The target was a YhbY family RNA-binding protein from Verrucomicrobiota.

Target sequence: MNDTNSHAPESGSPPRGAWLRRLKGRAQLLEPVLKVGKAGLSPELLAALDEALAQHELVKVRFEHFKERERRKQLAAEMAARTGSHLIQQVGHVAVLFRARPADPQPPGH

Starting antibody Fv, with heavy and light chains each numbered sequentially: VH: QVQLVQSGAEVKKPGASVKVSCKASGYTFTSPYIHWVRQAPGQGLEWMGYIDPLFGVTKYNEKFRGKATMTSDTSASTAYMELSSLRSDDTAVYYCARYRLGTGSSIYWGQGTTVTVSS VL: DIVMTQSPSTLSASVGDRVTITCKASQDIDEFLAWYQQKPGKAPKLLISDASYLQSGVPSRFSGSGSGTEFTLTISSLQPDDFATYFCQQLQSEPLTFGQGTKLEIK

A model of the two together, with the target as the first chain:
Amino acid sequence: MNDTNSHAPESGSPPRGAWLRRLKGRAQLLEPVLKVGKAGLSPELLAALDEALAQHELVKVRFEHFKERERRKQLAAEMAARTGSHLIQQVGHVAVLFRARPADPQPPGH
Amino acid sequence: QVQLVQSGAEVKKPGASVKVSCKASGYTFTSPYIHWVRQAPGQGLEWMGYIDPLFGVTKYNEKFRGKATMTSDTSASTAYMELSSLRSDDTAVYYCARYRLGTGSSIYWGQGTTVTVSS
Amino acid sequence: DIVMTQSPSTLSASVGDRVTITCKASQDIDEFLAWYQQKPGKAPKLLISDASYLQSGVPSRFSGSGSGTEFTLTISSLQPDDFATYFCQQLQSEPLTFGQGTKLEIK
Repeated sequence: MNDTNSHAPESGSPPRGAWLRRLKGRAQLLEPVLKVGKAGLSPELLAALDEALAQHELVKVRFEHFKERERRKQLAAEMAARTGSHLIQQVGHVAVLFRARPADPQPPGH
Repeated sequence: QVQLVQSGAEVKKPGASVKVSCKASGYTFTSPYIHWVRQAPGQGLEWMGYIDPLFGVTKYNEKFRGKATMTSDTSASTAYMELSSLRSDDTAVYYCARYRLGTGSSIYWGQGTTVTVSS
Repeated sequence: DIVMTQSPSTLSASVGDRVTITCKASQDIDEFLAWYQQKPGKAPKLLISDASYLQSGVPSRFSGSGSGTEFTLTISSLQPDDFATYFCQQLQSEPLTFGQGTKLEIK
């Protein structure tokens, strides 16, 4: 999708086309900051993921204990659904989630 | 308004260390990354690495591994970079910058901190 | 490391001129390139992100183009405020290297 004047589509839409490719490229600079341990998608993990998405928009998560690819795929989709985010990429034991956030506030007077 | 205010200029002797601070305001400090960039006198810009203040995760340009240590204090909204075992070729202006590379790209720079290392 | 090579290193021009600065990457960086303006004694200022996206508050005479390995910054009609040094930075892979800079001087 060639959109020369927009970085992001409207809120809530899944990234696609050129925008999706840009997000995947930016994700390559990220380190996993959250890990899915033996307990799976605990309330604590999901709360930390929600905060990370609110502050970083792009978050890389690593699976520590789930060897089956289909199970990791299910968990990644569930993380996205439960945080209102989009699964951008999943390779091996790593998933990348994206959730757009508002621009920084501007001072009054405009 | 996003603002990054850095600590003042430092003059050091070879072998000493220095800790530069970068105090953020006008945005949520843990969102997003703080990068450090240096500029030697009359020279170009050199990326040193970043810290994710939310999780304390750091990444370094290998050239500066062992030389630079990046930390942050969320309660003070401040990032730090410590340079150890200073040499004369560490003389430079050191910048912090807040990189936001998501839905809207913005990069805000601190004013820079001059570190001078001389005998 | 991805090497970013700017040309020219120094550019002399007059007010009203159209100027073009080029940045070449040693590897494909897609569109992940930023352009900065830096005046003496000041921090860099972001002009353009993602090769072509003009930042808020930057005059429309500035534009960027390119993808892959070759990128340009263009100033359509040079103004006195535009005499500065310009840097590109690739944001594709670490280390996030800068070009060596282009000093734009009054002719």

All structures and effects on binding described here were computed, and none was tested by experiment.

## Trial 1: Heavy 30 and 100, light 53

The first variant combined heavy T30L, heavy R100H and light Y53Q. Heavy Thr30 had hydrogen-bonded to target Gln55, heavy Arg100 had formed salt bridges with target Glu57 and Asp104, and light Tyr53 had lain against target Asn5, His7 and Arg22.

It ranked far worse than the starting design and yielded no reliable binding pose. Disturbing several polar contacts together may have been responsible.

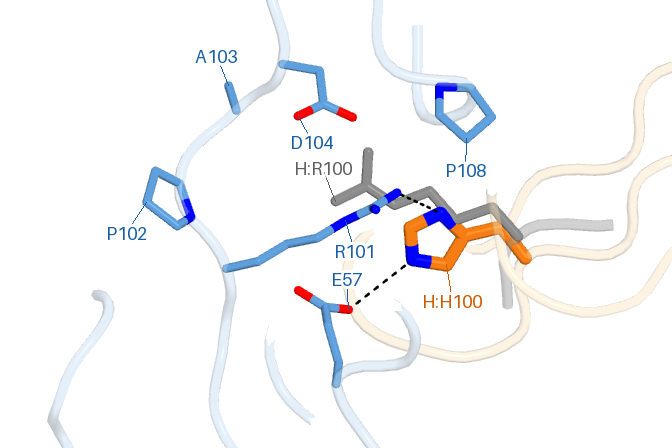
Heavy R100H near target Glu57, Arg101 and Asp104, with the old side chain gray, the new one orange and target residues blue. Each close-up shows one of several predicted models, with close polar atoms joined by dashes; a bond that most other predictions lack is treated as absent in the text.

## Trial 2: Heavy 52

Heavy D52L replaced an aspartate that had rested against target His56 and hydrogen-bonded to it.

The predicted loss was large, and the complex could not be modeled with confidence. Leucine is close to aspartate in shape, but its side chain cannot form hydrogen bonds, suggesting that the histidine needed a polar partner.

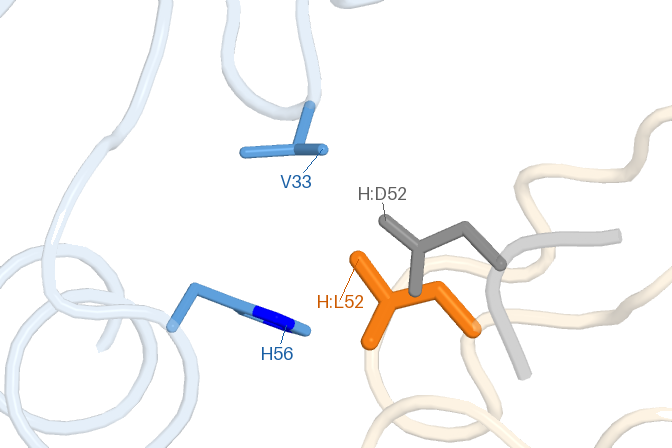
Heavy D52L beside target Val33 and His56.

## Trial 3: Heavy 52, light 31 and 53

Heavy D52G was paired with light E31R and Y53H. Heavy Asp52 had engaged target His56, light Glu31 had formed salt bridges with target Arg21 and Arg22, and light Tyr53 had hydrogen-bonded to the latter.

The variant ranked far lower than the start, with no dependable pose. Glycine offered the histidine no side chain, and the new arginine probably repelled the two on the target, though neither effect was isolated.

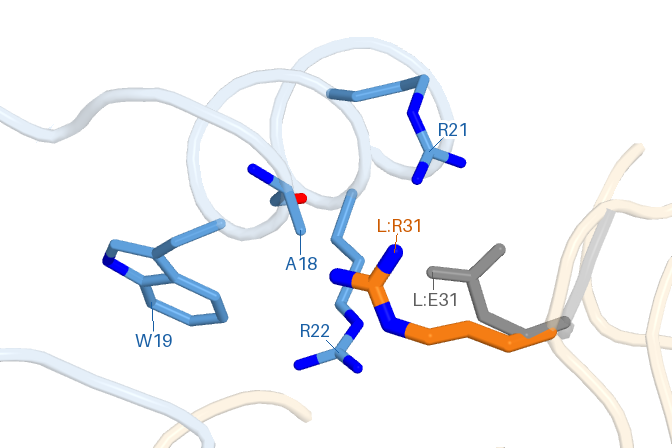
Light E31R, laid onto the earlier pose, near target Arg21 and Arg22.

## Trial 4: Heavy 54, light 53 and 96

The replacements were heavy L54E, light Y53F and light L96I. Heavy Leu54 had touched target Ala52, Gln55 and His56, light Tyr53 had bonded to target Arg22, and light Leu96 had contacted target Leu29.

Together they were predicted to be severely damaging, and the binding geometry was uncertain. A charge at a packing position was a plausible cause, but the two conservative replacements could also have contributed.

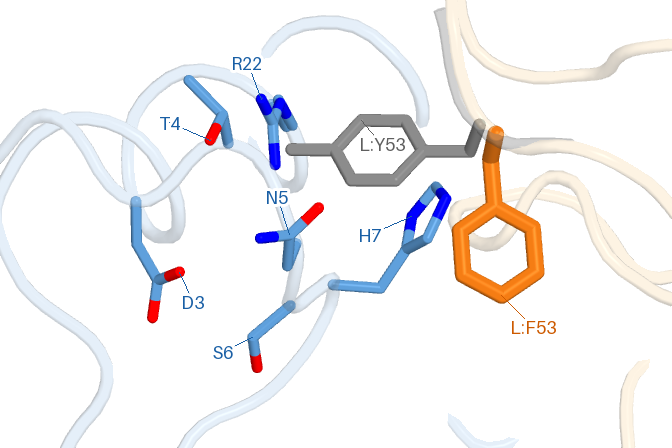
Light Y53F, laid onto the earlier pose, near target Asn5, His7 and Arg22.

## Trial 5: Heavy 32, light 31

Heavy P32A changed a proline that had only grazed target Gln55, His56 and Arg101. Light E31D shortened the acid paired with target Arg21 and Arg22.

This design ranked better and became the running best. Heavy Ala32 brushed target His56, and light Asp31 kept the bridge to target Arg22. Heavy Ser31 now used its backbone to bond to target Gln55 and Arg101, while heavy Arg98 no longer lay near the like-charged target Arg101. Removing proline may have let the loop settle differently, although it was not tested alone.

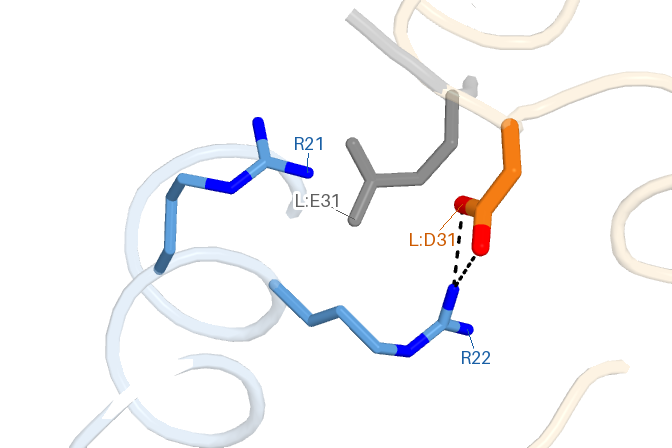
Light E31D beside target Arg21 and Arg22.

## Trial 6: Heavy 100 and 103, light 30

Heavy R100Q and T103Y were combined with light D30Y. Heavy Arg100 had formed a salt bridge with target Asp104, as had light Asp30 with target Arg21. Heavy Thr103 had touched target Ala8 and Trp19 and hydrogen-bonded to target Glu57.

The set was computed to be strongly unfavorable, and no convincing complex emerged. Two charged partners were gone, and tyrosine may have been too bulky for the threonine's site.

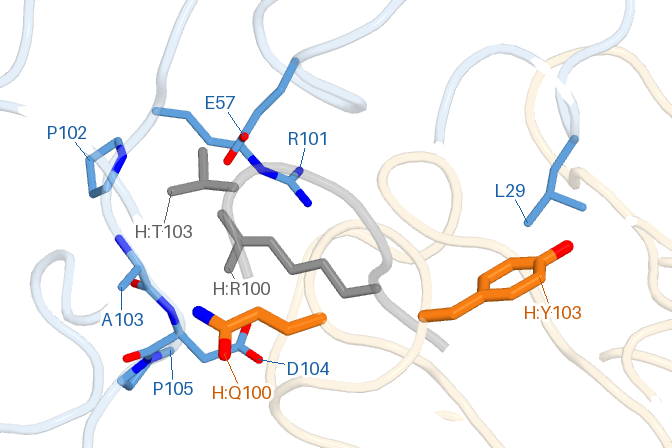
Heavy T103Y and R100Q, laid onto the earlier pose, near target Glu57, Arg101 and Asp104.

## Trial 7: Heavy 31, light 32 and 91

This trial introduced heavy S31G, light F32W and light L91Y. Heavy Ser31 had made backbone hydrogen bonds to target Gln55 and Arg101. Light Phe32 had covered target Arg22, Gly25 and Arg26, and light Leu91 had just reached target Arg26 and Leu29.

The result ranked far below the running best. Heavy Gly31 and light Tyr91 made only glancing contacts, light Trp32 missed target Gly25, and heavy Leu101 lost its backbone bond to target Arg26. A looser heavy loop and crowding by the larger rings were both possible causes.

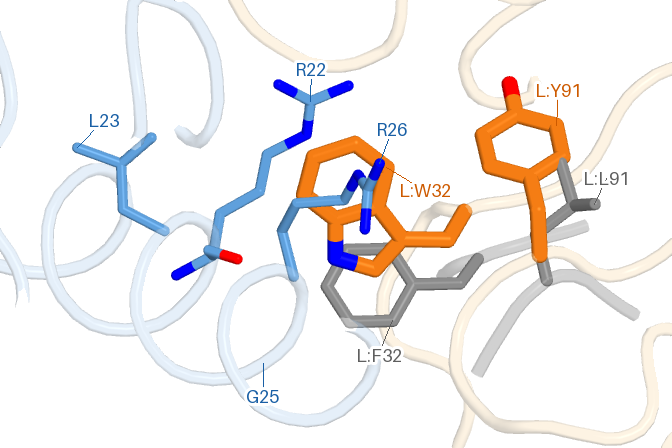
Light F32W and L91Y near target Arg22, Gly25 and Arg26.

## Trial 8: Heavy 57, light 50 and 53

Heavy V57R accompanied light D50L and Y53V. Heavy Val57 had leaned on target Glu31, light Asp50 had bridged target Arg22 and Arg26, and light Tyr53 had touched target His7.

A large predicted loss followed, leaving the antibody's placement unresolved. Depriving two arginines of a shared counter-charge was a likely contributor.

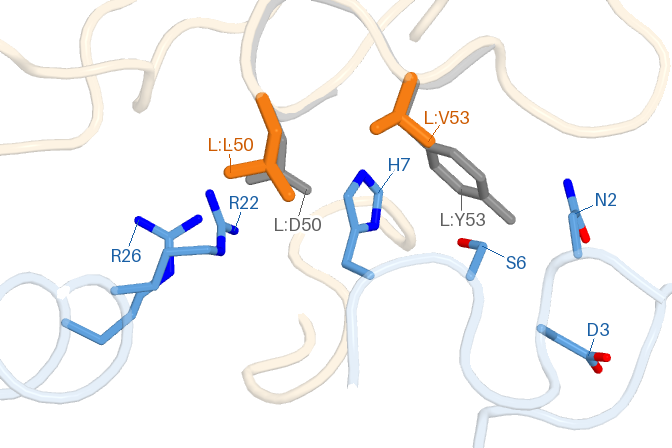
Light D50L and Y53V, laid onto the earlier pose, near target His7, Arg22 and Arg26.

## Trial 9: Light 94

Light E94L replaced a glutamate that had lain against target Leu29.

This single replacement ranked far better and gave the new running best. Light Leu94 met the same residue, probably benefiting from a nonpolar contact that no longer required shielding a charge from water. Heavy Tyr50 also gained a bond to the backbone of target Glu31, and heavy Leu101 reached target Leu30, although a few contacts elsewhere lapsed.

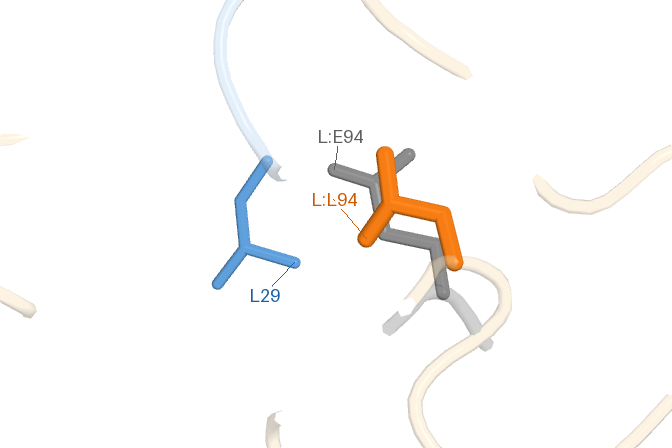
Light E94L beside target Leu29.

## Trial 10: Heavy 30 and 59

Heavy T30S and K59Q altered a threonine bonded to target Gln55 and a lysine in a salt bridge with target Glu31.

The pair was predicted to be tolerated, ranking about the same, and was not kept. Serine preserved the first bond, and glutamine hydrogen-bonded to the glutamate, suggesting that a neutral polar partner could serve there.

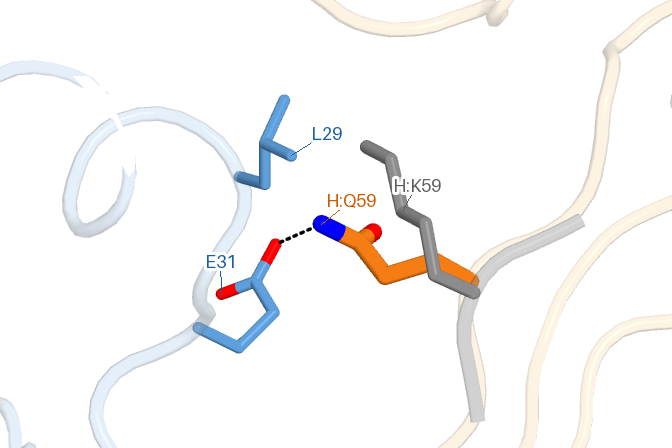
Heavy K59Q near target Leu29 and Glu31.

## Trial 11: Heavy 104 and 105, light 31

Heavy G104D and S105F came with light D31E, which restored the starting residue. Heavy Gly104 had made no steady contact, heavy Ser105 had hydrogen-bonded to target Arg26, and light Asp31 had by now paired with both target Arg21 and Arg22.

The combination ranked higher and was carried forward. Heavy Asp104 formed a salt bridge with target Arg101, despite lying near target Glu57, and heavy Phe105 settled against target Arg26. Heavy Thr103 reached target Phe98, and light Glu31 retained both bridges. The new heavy-chain contacts plausibly explained the predicted gain, but their shares could not be separated.

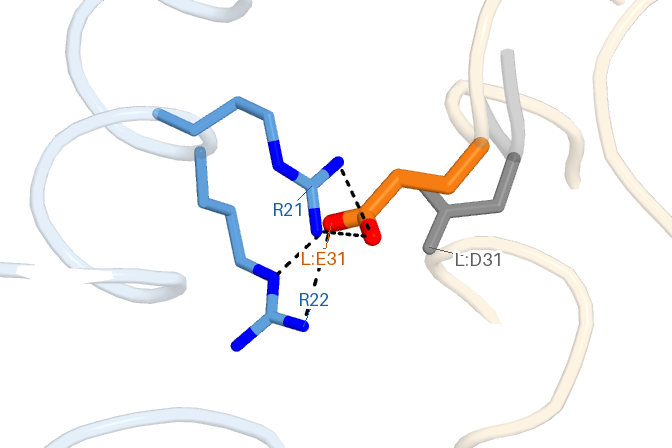
Light D31E beside target Arg21 and Arg22.

## Trial 12: Heavy 30

Heavy T30I removed the hydroxyl of the threonine bonded to target Gln55.

The ranking hardly moved, so the running best stood. Isoleucine packed against the same glutamine, which lost a bond to heavy Ser31 but gained one to heavy Arg100. These exchanges may have roughly canceled.

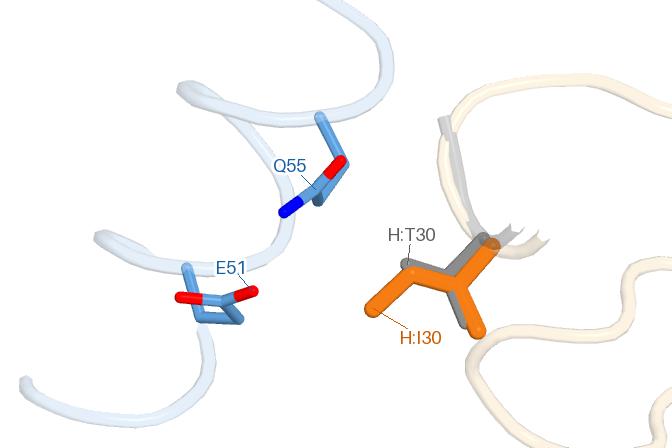
Heavy T30I near target Glu51 and Gln55.

## Trial 13: Heavy 101, light 31 and 53

Heavy L101Y was tried with light E31G and Y53T. Heavy Leu101 had touched target Leu30 and made a backbone bond to target Arg26. Light Glu31 had bridged target Arg21 and Arg22, and light Tyr53 had contacted target Ser6.

The variant was computed to be about neutral and was not adopted. Heavy Tyr101 kept both contacts and added packing against target Arg26. Both light residues disengaged, and heavy Asp104 lost its salt bridge. Either the ring compensated or the lost contacts had contributed little.

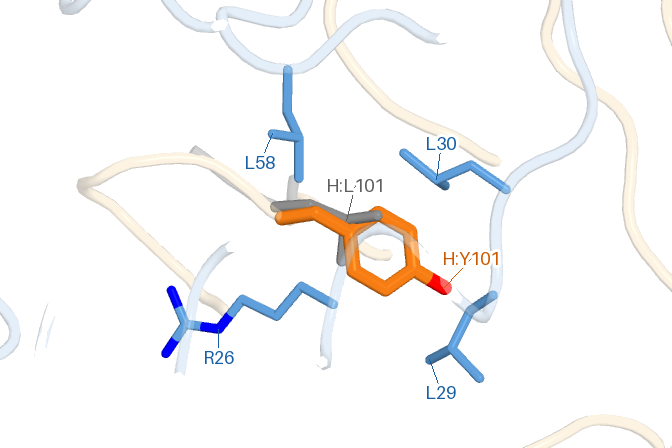
Heavy L101Y among target Arg26, Leu29, Leu30 and Leu58.

## Trial 14: Heavy 52 and 104, light 94

Heavy D52S, heavy D104E and light L94Y changed the partners of target His56, Arg101 and Leu29, respectively.

This design ranked worse than the running best. Heavy Ser52 scarcely reached the histidine, and heavy Glu104 made no salt bridge. Light Tyr94 packed against target Leu29 and bonded to its backbone, while heavy Tyr50 lost both bonds to the target backbone. Weaker engagement of the histidine would agree with trial 2, though any of the three could have contributed.

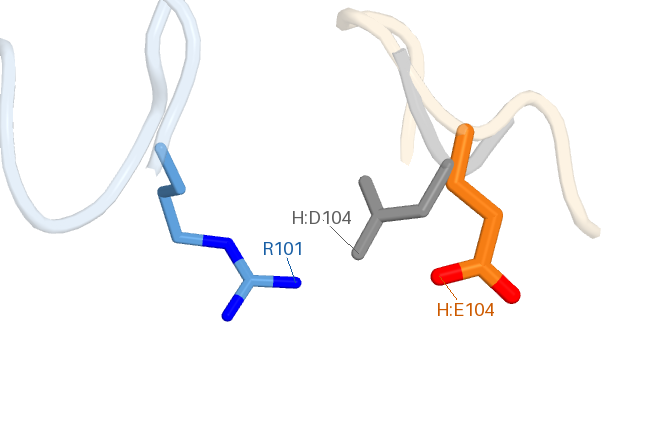
Heavy D104E near target Arg101.

## Trial 15: Heavy 102, light 50

Heavy G102A changed a glycine whose backbone had bonded to target Arg26, and light D50Y replaced the acid bridging target Arg22 and Arg26.

The pair was computed to be unfavorable. Heavy Ala102 touched target Glu57 and light Tyr50 lay against target Arg22, but both salt bridges disappeared, along with the backbone bonds from heavy 101 and 102 to target Arg26. New contacts to that arginine from light Phe32 and Leu91 apparently did not compensate.

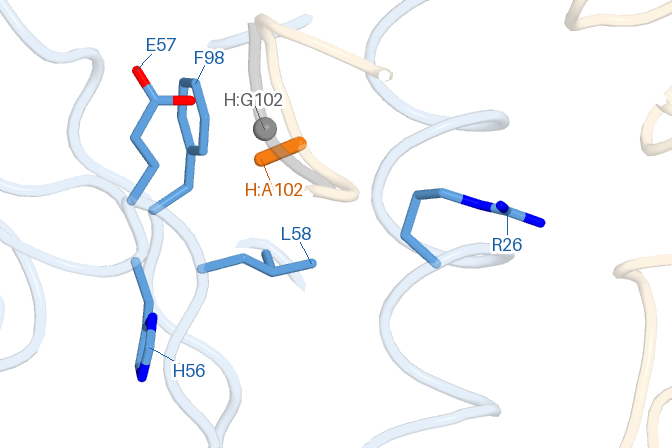
Heavy G102A near target Arg26, Glu57 and Phe98.

## What the predictions favor

The best design overall came from trial 11. It ranked far better than the start, had a confidently modeled interface, and carried heavy P32A, G104D and S105F with light E94L.

Final sequence: VH: QVQLVQSGAEVKKPGASVKVSCKASGYTFTSAYIHWVRQAPGQGLEWMGYIDPLFGVTKYNEKFRGKATMTSDTSASTAYMELSSLRSDDTAVYYCARYRLGTDFSIYWGQGTTVTVSS VL: DIVMTQSPSTLSASVGDRVTITCKASQDIDEFLAWYQQKPGKAPKLLISDASYLQSGVPSRFSGSGSGTEFTLTISSLQPDDFATYFCQQLQSLPLTFGQGTKLEIK

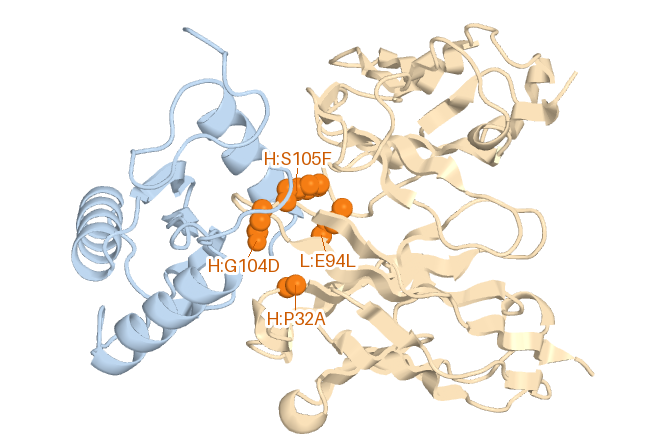
The final complex, with the target pale blue, the binder pale orange and side chains differing from the start as orange spheres.

The predictions favored nonpolar packing around target Leu29 and a polar partner for target His56. Single replacements supported both: leucine far outranked glutamate at light 94, and aspartate far outranked leucine at heavy 52.

Evidence from combined replacements was less direct. Around target Arg22 and Arg26, it favored aspartate at light 50, glycine at heavy 102, and phenylalanines at heavy 105 and light 32. The best design also had alanine at heavy 32, a compact threonine at heavy 103 beside target Glu57, and aspartate at heavy 104 facing target Arg101. Heavy 30, 59 and 101 and light 31 and 53 accepted some variation.

The changes to avoid, on these predictions, were removing the acids at heavy 52 or light 50 and placing a charge against target Leu29. More tentatively, they included adding a charge at heavy 54, removing heavy Arg100, enlarging heavy 102 or 103, and presenting a positive side chain to the target's arginine-rich helix.